# Shaping a minibinder against a DUF7742 protein

A tryptophan sits on a loop of the target, a DUF7742 domain-containing protein from Paracoccaceae, beside a phenylalanine, a proline and a histidine. This loop and the preceding helix formed the site for a 71-residue minibinder. All structures and binding outcomes here were computed, not measured.

Target: MRTITHADVVRVARSVMRVPEPCVRAEISRYLAQAHAADLYRKRFGRIHPFWGNGSLGGAVPHLPAGCMEHSLSSPAYLRAIASVIEAVLDWRDRAE

Starting binder: SIAARLKRRIRRLKAEYPKGSKKEKRDLPILISSFESMLAKYQNASPARKAKLKVILAEMFKGGDDARDLQ

Predicted complex (target, then binder):
Amino acid sequence: MRTITHADVVRVARSVMRVPEPCVRAEISRYLAQAHAADLYRKRFGRIHPFWGNGSLGGAVPHLPAGCMEHSLSSPAYLRAIASVIEAVLDWRDRAE
Amino acid sequence: SIAARLKRRIRRLKAEYPKGSKKEKRDLPILISSFESMLAKYQNASPARKAKLKVILAEMFKGGDDARDLQ
Repeated sequence: MRTITHADVVRVARSVMRVPEPCVRAEISRYLAQAHAADLYRKRFGRIHPFWGNGSLGGAVPHLPAGCMEHSLSSPAYLRAIASVIEAVLDWRDRAE
Repeated sequence: SIAARLKRRIRRLKAEYPKGSKKEKRDLPILISSFESMLAKYQNASPARKAKLKVILAEMFKGGDDARDLQ
């Protein structure tokens, strides 16, 4: 998987704010797995994955709907979403080595 | 056809698996599953969606060094 940027974390956080809380961690883990697969695909075939992007975490996130809101760090739901993304990324790195 | 090309890539990757390093044996199933997902999405699609998917998937096979195992 490619280096994770601040923009990647923001994009994932925004995408999971509408996901039911019990499903949030699984959804983030799916994006991480898809980004990893897309990175392996790109390294092997020299092409962007048609469904999962270029190997970045943000590229594996499906389209954000037009109703996806601009959020501030004053929003507790947005802060919780960001925290969930960070925890999932740390967990992924520990398992992937 | 698109389906035939996807099946051929899956076959090639599966043939590499027994010869792979420990890391490759971890990674190749992920790549194979990626191609199997693309194939299933194409085969199960309505005719209208198949036409859209054909355009997207054909890009995989048109870019010289991008469309294959750098062959």

The binder's second helix lay across target Leu40, Tyr41, Phe45 and Trp52, its third met target Pro50 and Phe51, and its first offered a salt bridge to target Arg44. Each trial mutated the working design, the best binder so far, and was compared with it.

## The helical face

In trial 1, E16M+L31M+L53A ranked far worse. Binder Glu16 had formed the salt bridge, Leu31 had rested against target Leu40, Tyr41 and Arg44, and Leu53 against target Phe51. The mutations removed a charge, swapped a branched side chain for a flexible one and shortened another. No reliable pose emerged to show which mattered.

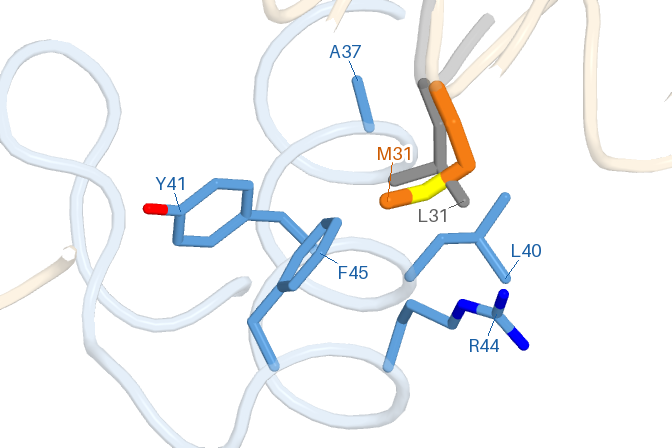
L31M near target Leu40, Tyr41 and Arg44, with the old side chain gray, the new one orange and target residues blue. Each close-up shows one of several predicted models, with close polar atoms joined by dashes; the description keeps to bonds found in a majority of the models.

Trial 2, E16M+L53F, gave a poorer predicted binder, again with an uncertain pose. An aromatic ring at binder position 53 could in principle stack on target Phe51, but methionine at 16 could not pair with the arginine's charge, a possible cost in both trials.

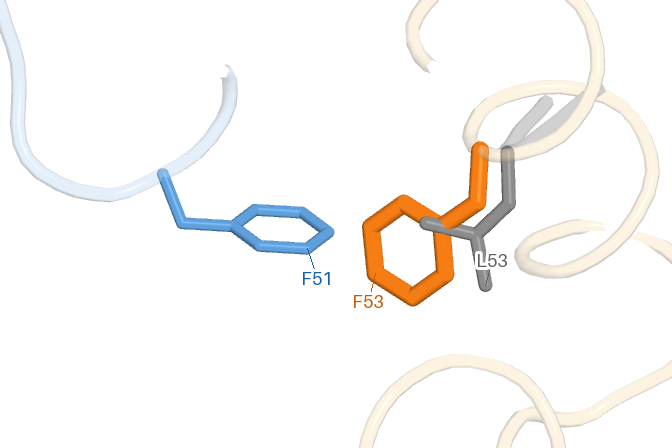
L53F beside target Phe51.

D27V+M38H+A67N, in trial 3, was much less likely to bind, by the model, which could not place it confidently. Binder Asp27 had touched target Leu40, while Ala67 had grazed target Phe45. Binder Met38 had nestled against target His49, Pro50 and Phe51, where a more polar, rigid histidine may have fitted poorly.

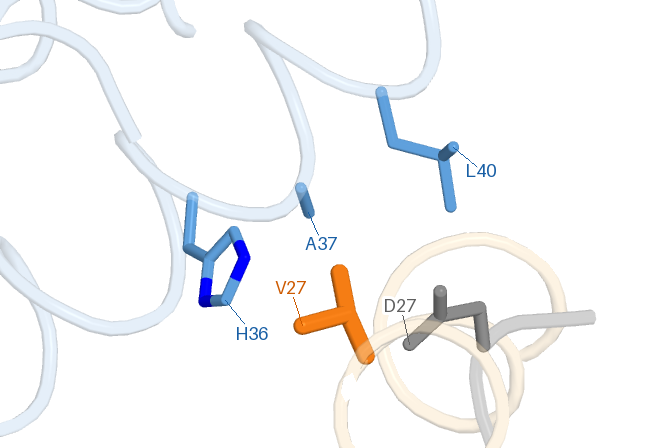
D27V near target His36, Ala37 and Leu40.

Trial 4 combined R26V+D27M+E59Q and scored below the working design. Binder Arg26 had lacked a lasting contact, and Glu59 had made a backbone hydrogen bond to target Arg47. Methionine at 27 might seem a natural partner for target Leu40, but with no dependable pose the result went unexplained.

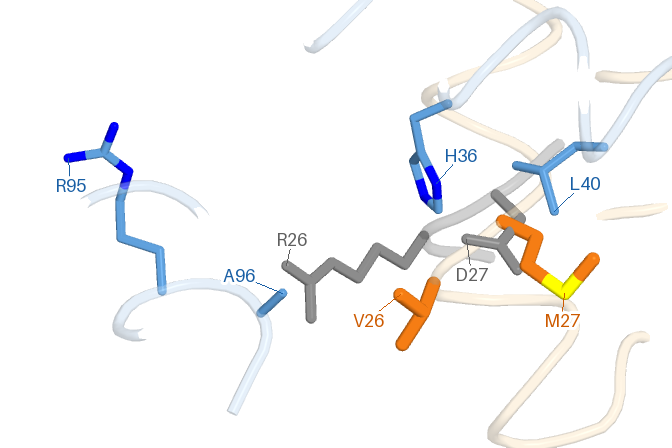
D27M and R26V with target His36, Leu40, Arg95 and Ala96.

## The binder's tail and target Phe45

In trial 5, R26K+G64F+D66N was a far better predicted binder and became the working design. Binder Gly64, in the loop forming the tail, had made no stable contact. Phenylalanine there lay against target Tyr41, Phe45 and Arg47, whose rings and long side chain suit an aromatic partner. Binder Lys26 only brushed target Ala96, Asn66 gave up a faint contact with target Phe45, and Ile56 eased off target Pro50. The new ring was the likeliest cause, though it was not tested alone.

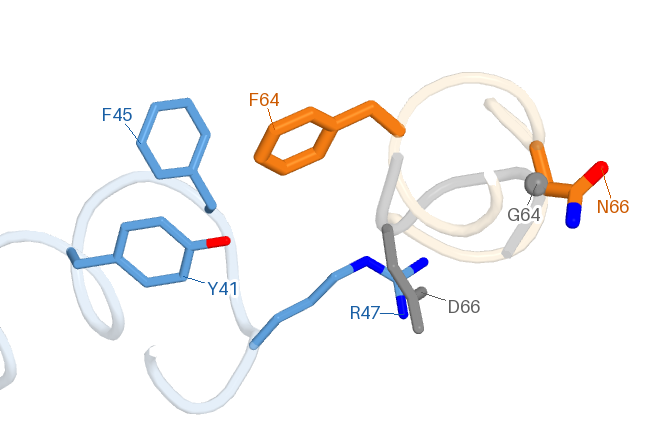
G64F and D66N near target Tyr41, Phe45 and Arg47, with the old binder laid onto the new pose.

L53M+F64M+D69S ranked far worse in trial 6. Binder Met64 kept target Phe45 but lost Tyr41 and Arg47, suggesting that a slender chain could not replace a broad ring. Binder Met53 still met target Phe51, and position 69 had no firm contact either way. Elsewhere, binder Met38 left target Pro50 as Ile56 regained it, and Lys41 approached the like-charged target Arg30.

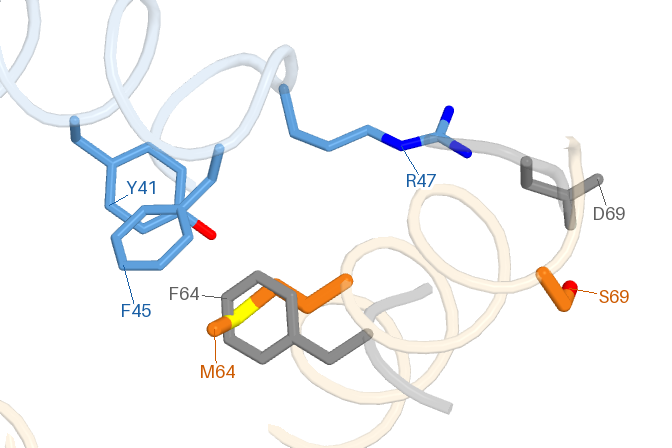
F64M and D69S with target Tyr41, Phe45 and Arg47.

## Around target Pro50 and Trp52

Trial 7, S37I+M60A, scored about level with the working design and was not kept. Isoleucine at binder position 37 touched target Trp52, as serine had, while shortening binder Met60 preserved the contact with target Pro50 but lost Tyr41. A small gain and a small loss may have cancelled.

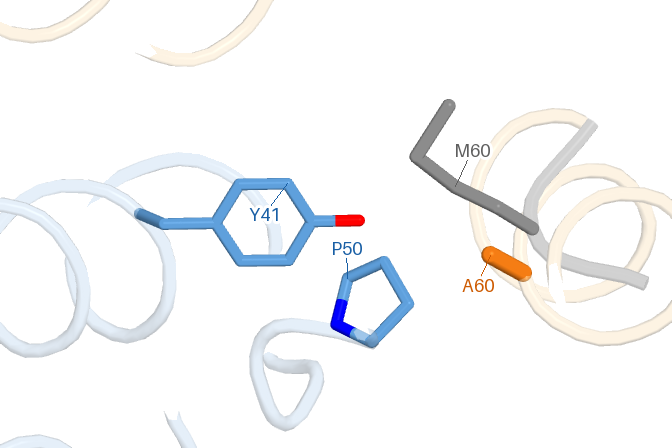
M60A near target Tyr41 and Pro50.

With E24D+M60A+R68P, trial 8 was predicted to bind more tightly, and all three mutations were carried forward. Binder Ala60 again traded away target Tyr41 and kept Pro50, but now it and Lys62 made backbone hydrogen bonds to target Arg47. Binder Asp69 settled against target Arg44 and Leu57 reached target Pro50, while Phe64 left target Tyr41 and Ile56 left target Phe51. Binder Asp24 only grazed target Arg44. Pro68, like the arginine before it, made no lasting contact, but its ring may have stiffened the tail in a useful shape.

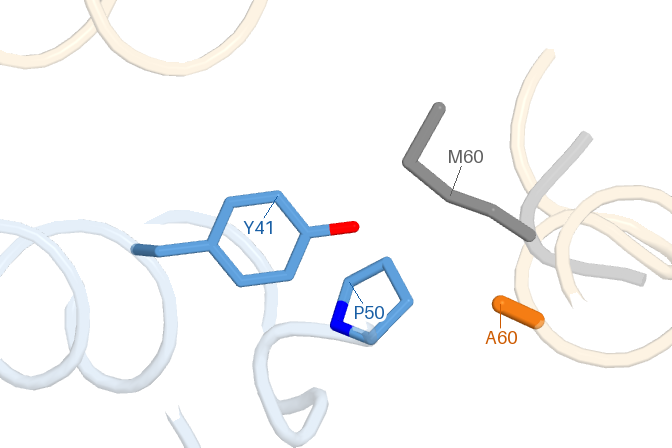
M60A beside target Tyr41 and Pro50.

Trial 9, K26R+S37I, ranked better and became the working design. Restoring binder Arg26 removed the faint touch on target Ala96, and binder Ala60 lost its hydrogen bond. Ile37 offered target Trp52 more nonpolar surface than serine had, a plausible benefit, although S37I had brought no net gain alongside M60A in trial 7.

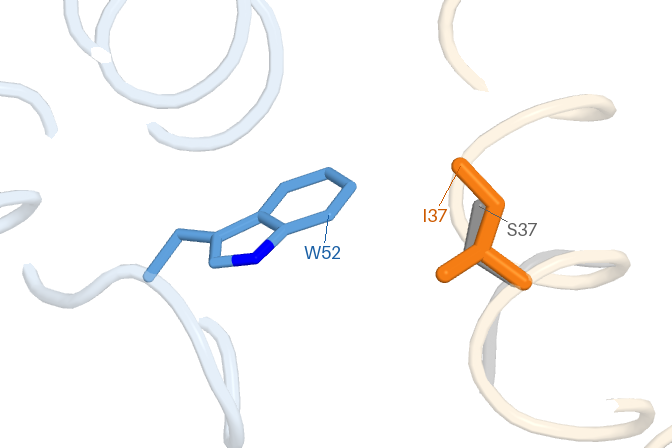
S37I against target Trp52.

E16V+S34N+I56L, in trial 10, was predicted to bind far more weakly. Binder Val16 lost the salt bridge to target Arg44. Asn34 retained serine's contact with target Trp52 and added a hydrogen bond to His49, while Leu56 skimmed target Pro50 as isoleucine had. Binder Glu59 gained a salt bridge to target Arg47 and Ala67 met target Phe45, but binder Lys62, Gly63 and Phe64 all let go of that arginine. The new contacts apparently could not offset the losses.

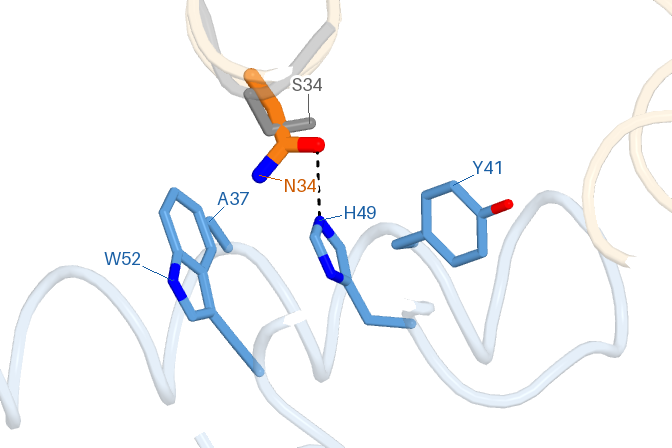
S34N with target Ala37, Tyr41, His49 and Trp52.

In trial 11, I56V+L57K scored far below the working design and yielded no trustworthy pose. Binder Ile56 had been marginal, but Leu57 had covered target Pro50 and Phe51. Placing a charge against those nonpolar rings was the more obvious suspect.

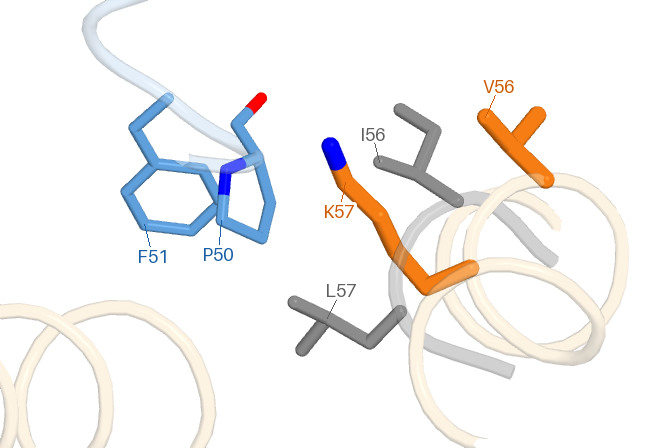
L57K and I56V near target Pro50 and Phe51, with the variant laid onto the earlier design's pose.

## The end of the target helix

Trial 12, L13F+I30A+L70F, was a much poorer predicted binder. Binder Leu70 had lain against target Arg44, Phe45 and Gly46, with a backbone-to-backbone hydrogen bond to Arg44. Phenylalanine held none of this. Binder Ala30 barely reached target Ala37 and Leu40, which isoleucine had covered, and Gly63 lost its bond to target Arg47. Binder Phe13 exchanged leucine's light touch on target Arg44 for packing on Phe45, seemingly too little compensation.

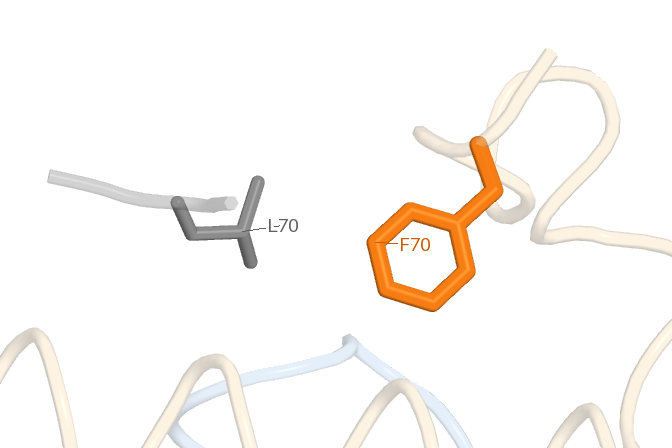
L70F, with the old binder laid onto the new pose and no target residue close enough to draw.

K41G+K62E+L70Q also ranked far worse in trial 13. Binder Gly41 had no side chain to replace lysine's contact with target Phe51. Glu62 lost the backbone bond to target Arg47, despite their complementary charges, and polar Gln70 left the leucine's site. Binder Gly63 and Asp69 also released target Arg47 and Arg44, respectively, suggesting that the tail had come loose.

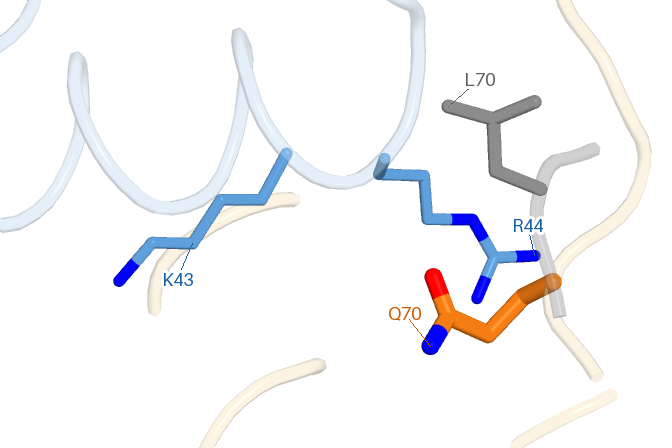
L70Q with target Lys43 and Arg44, the old binder laid onto the new pose.

In trial 14, L31I+F64Q was less likely to bind, by the model. Binder Ile31 kept target Leu40 and Arg44 but exchanged Tyr41 for Phe45. Binder Gln64 lost target Phe45 and scarcely reached Arg47, again suggesting a need for the ring. Binder Leu13 and Leu28 gained packing, but Gly63 and Asp69 lost their holds on the target arginines.

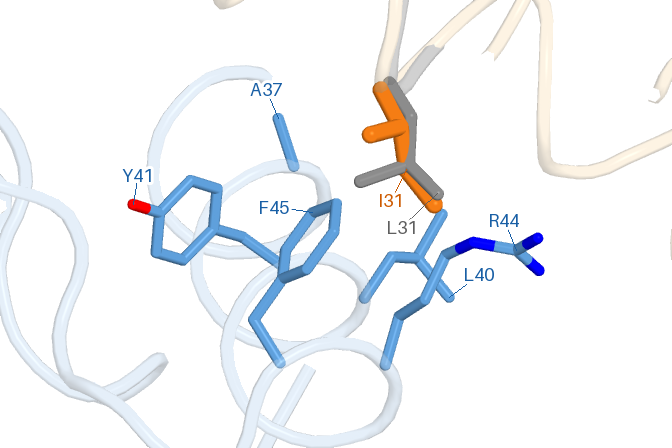
L31I among target Leu40, Tyr41, Arg44 and Phe45.

Trial 15, K62R+L70F, scored below the working design. Binder Arg62 preserved the bond to target Arg47, as a backbone interaction allows, and Ala60 regained its own, though Gly63's was lost. Binder Phe70 touched only target Arg44, without leucine's hydrogen bond, and Asp69 stopped packing there. The ring may have been too bulky for this spot.

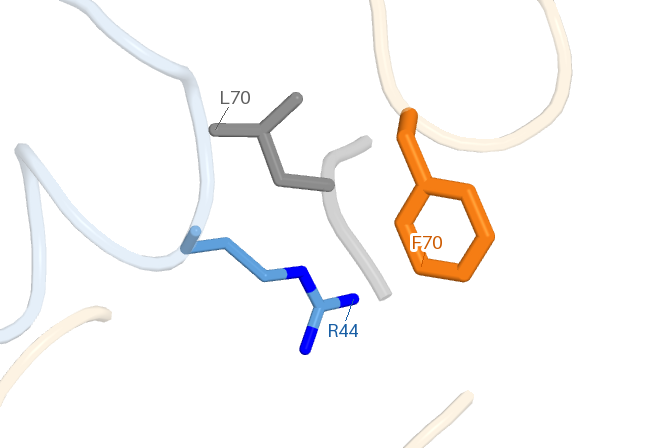
L70F beside target Arg44.

L57K+L70V, in trial 16, was predicted to bind much more weakly. Binder Lys57 still lay on target Pro50 and Phe51, though it brought a charge to them. The shorter Val70 made no lasting contact, and binder Lys62 and Gly63 lost their bonds to target Arg47. A new hydrogen bond from binder Ser34 to target His49 did not rescue the design.

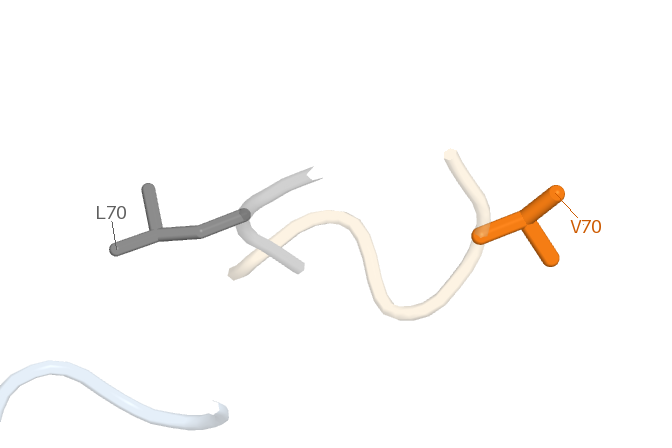
L70V, with the old binder laid onto the new pose and no target residue within drawing range.

## What this target wants

The best design came from trial 9 and carried E24D+S37I+M60A+G64F+D66N+R68P. It ranked far better than the start, with a confidently predicted interface.

Final binder: SIAARLKRRIRRLKAEYPKGSKKDKRDLPILISSFEIMLAKYQNASPARKAKLKVILAEAFKGFDNAPDLQ

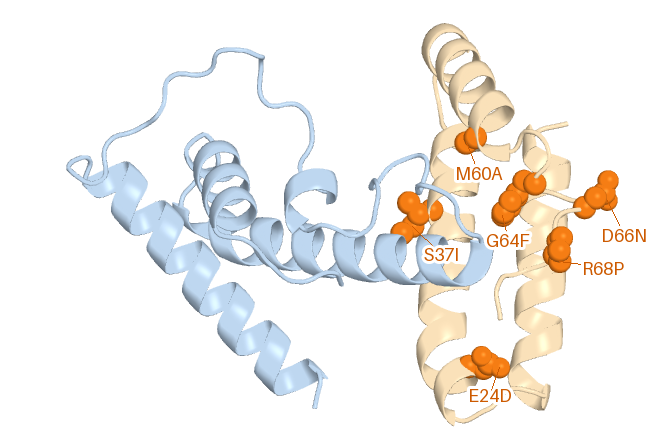
The final complex, with the target pale blue, the binder pale orange and side chains that differ from the start as orange spheres.

Since mutations came in groups, preferences at single positions remain inferences. The predictions favored nonpolar coverage by the binder's helices: Ile30 and Leu31 at target Leu40, Phe35 at target Tyr41 and Phe45, Met38, Leu53 and Leu57 at the target's Pro50–Phe51 patch, and Ile37 at target Trp52. Alanine sufficed at binder position 60.

They also favored a well-seated tail, with an aromatic ring at binder position 64 against target Phe45 and Arg47, backbone bonds from 62 and 63 to that arginine, and leucine at 70 against the end of the target helix. Acidic binder residues at 16 and 69 paired with target Arg44.

The changes to avoid, by these predictions, were removing the charge at binder position 16, putting lysine at 57, and replacing Phe64 or Leu70. New contacts elsewhere did not make up for loosening the tail.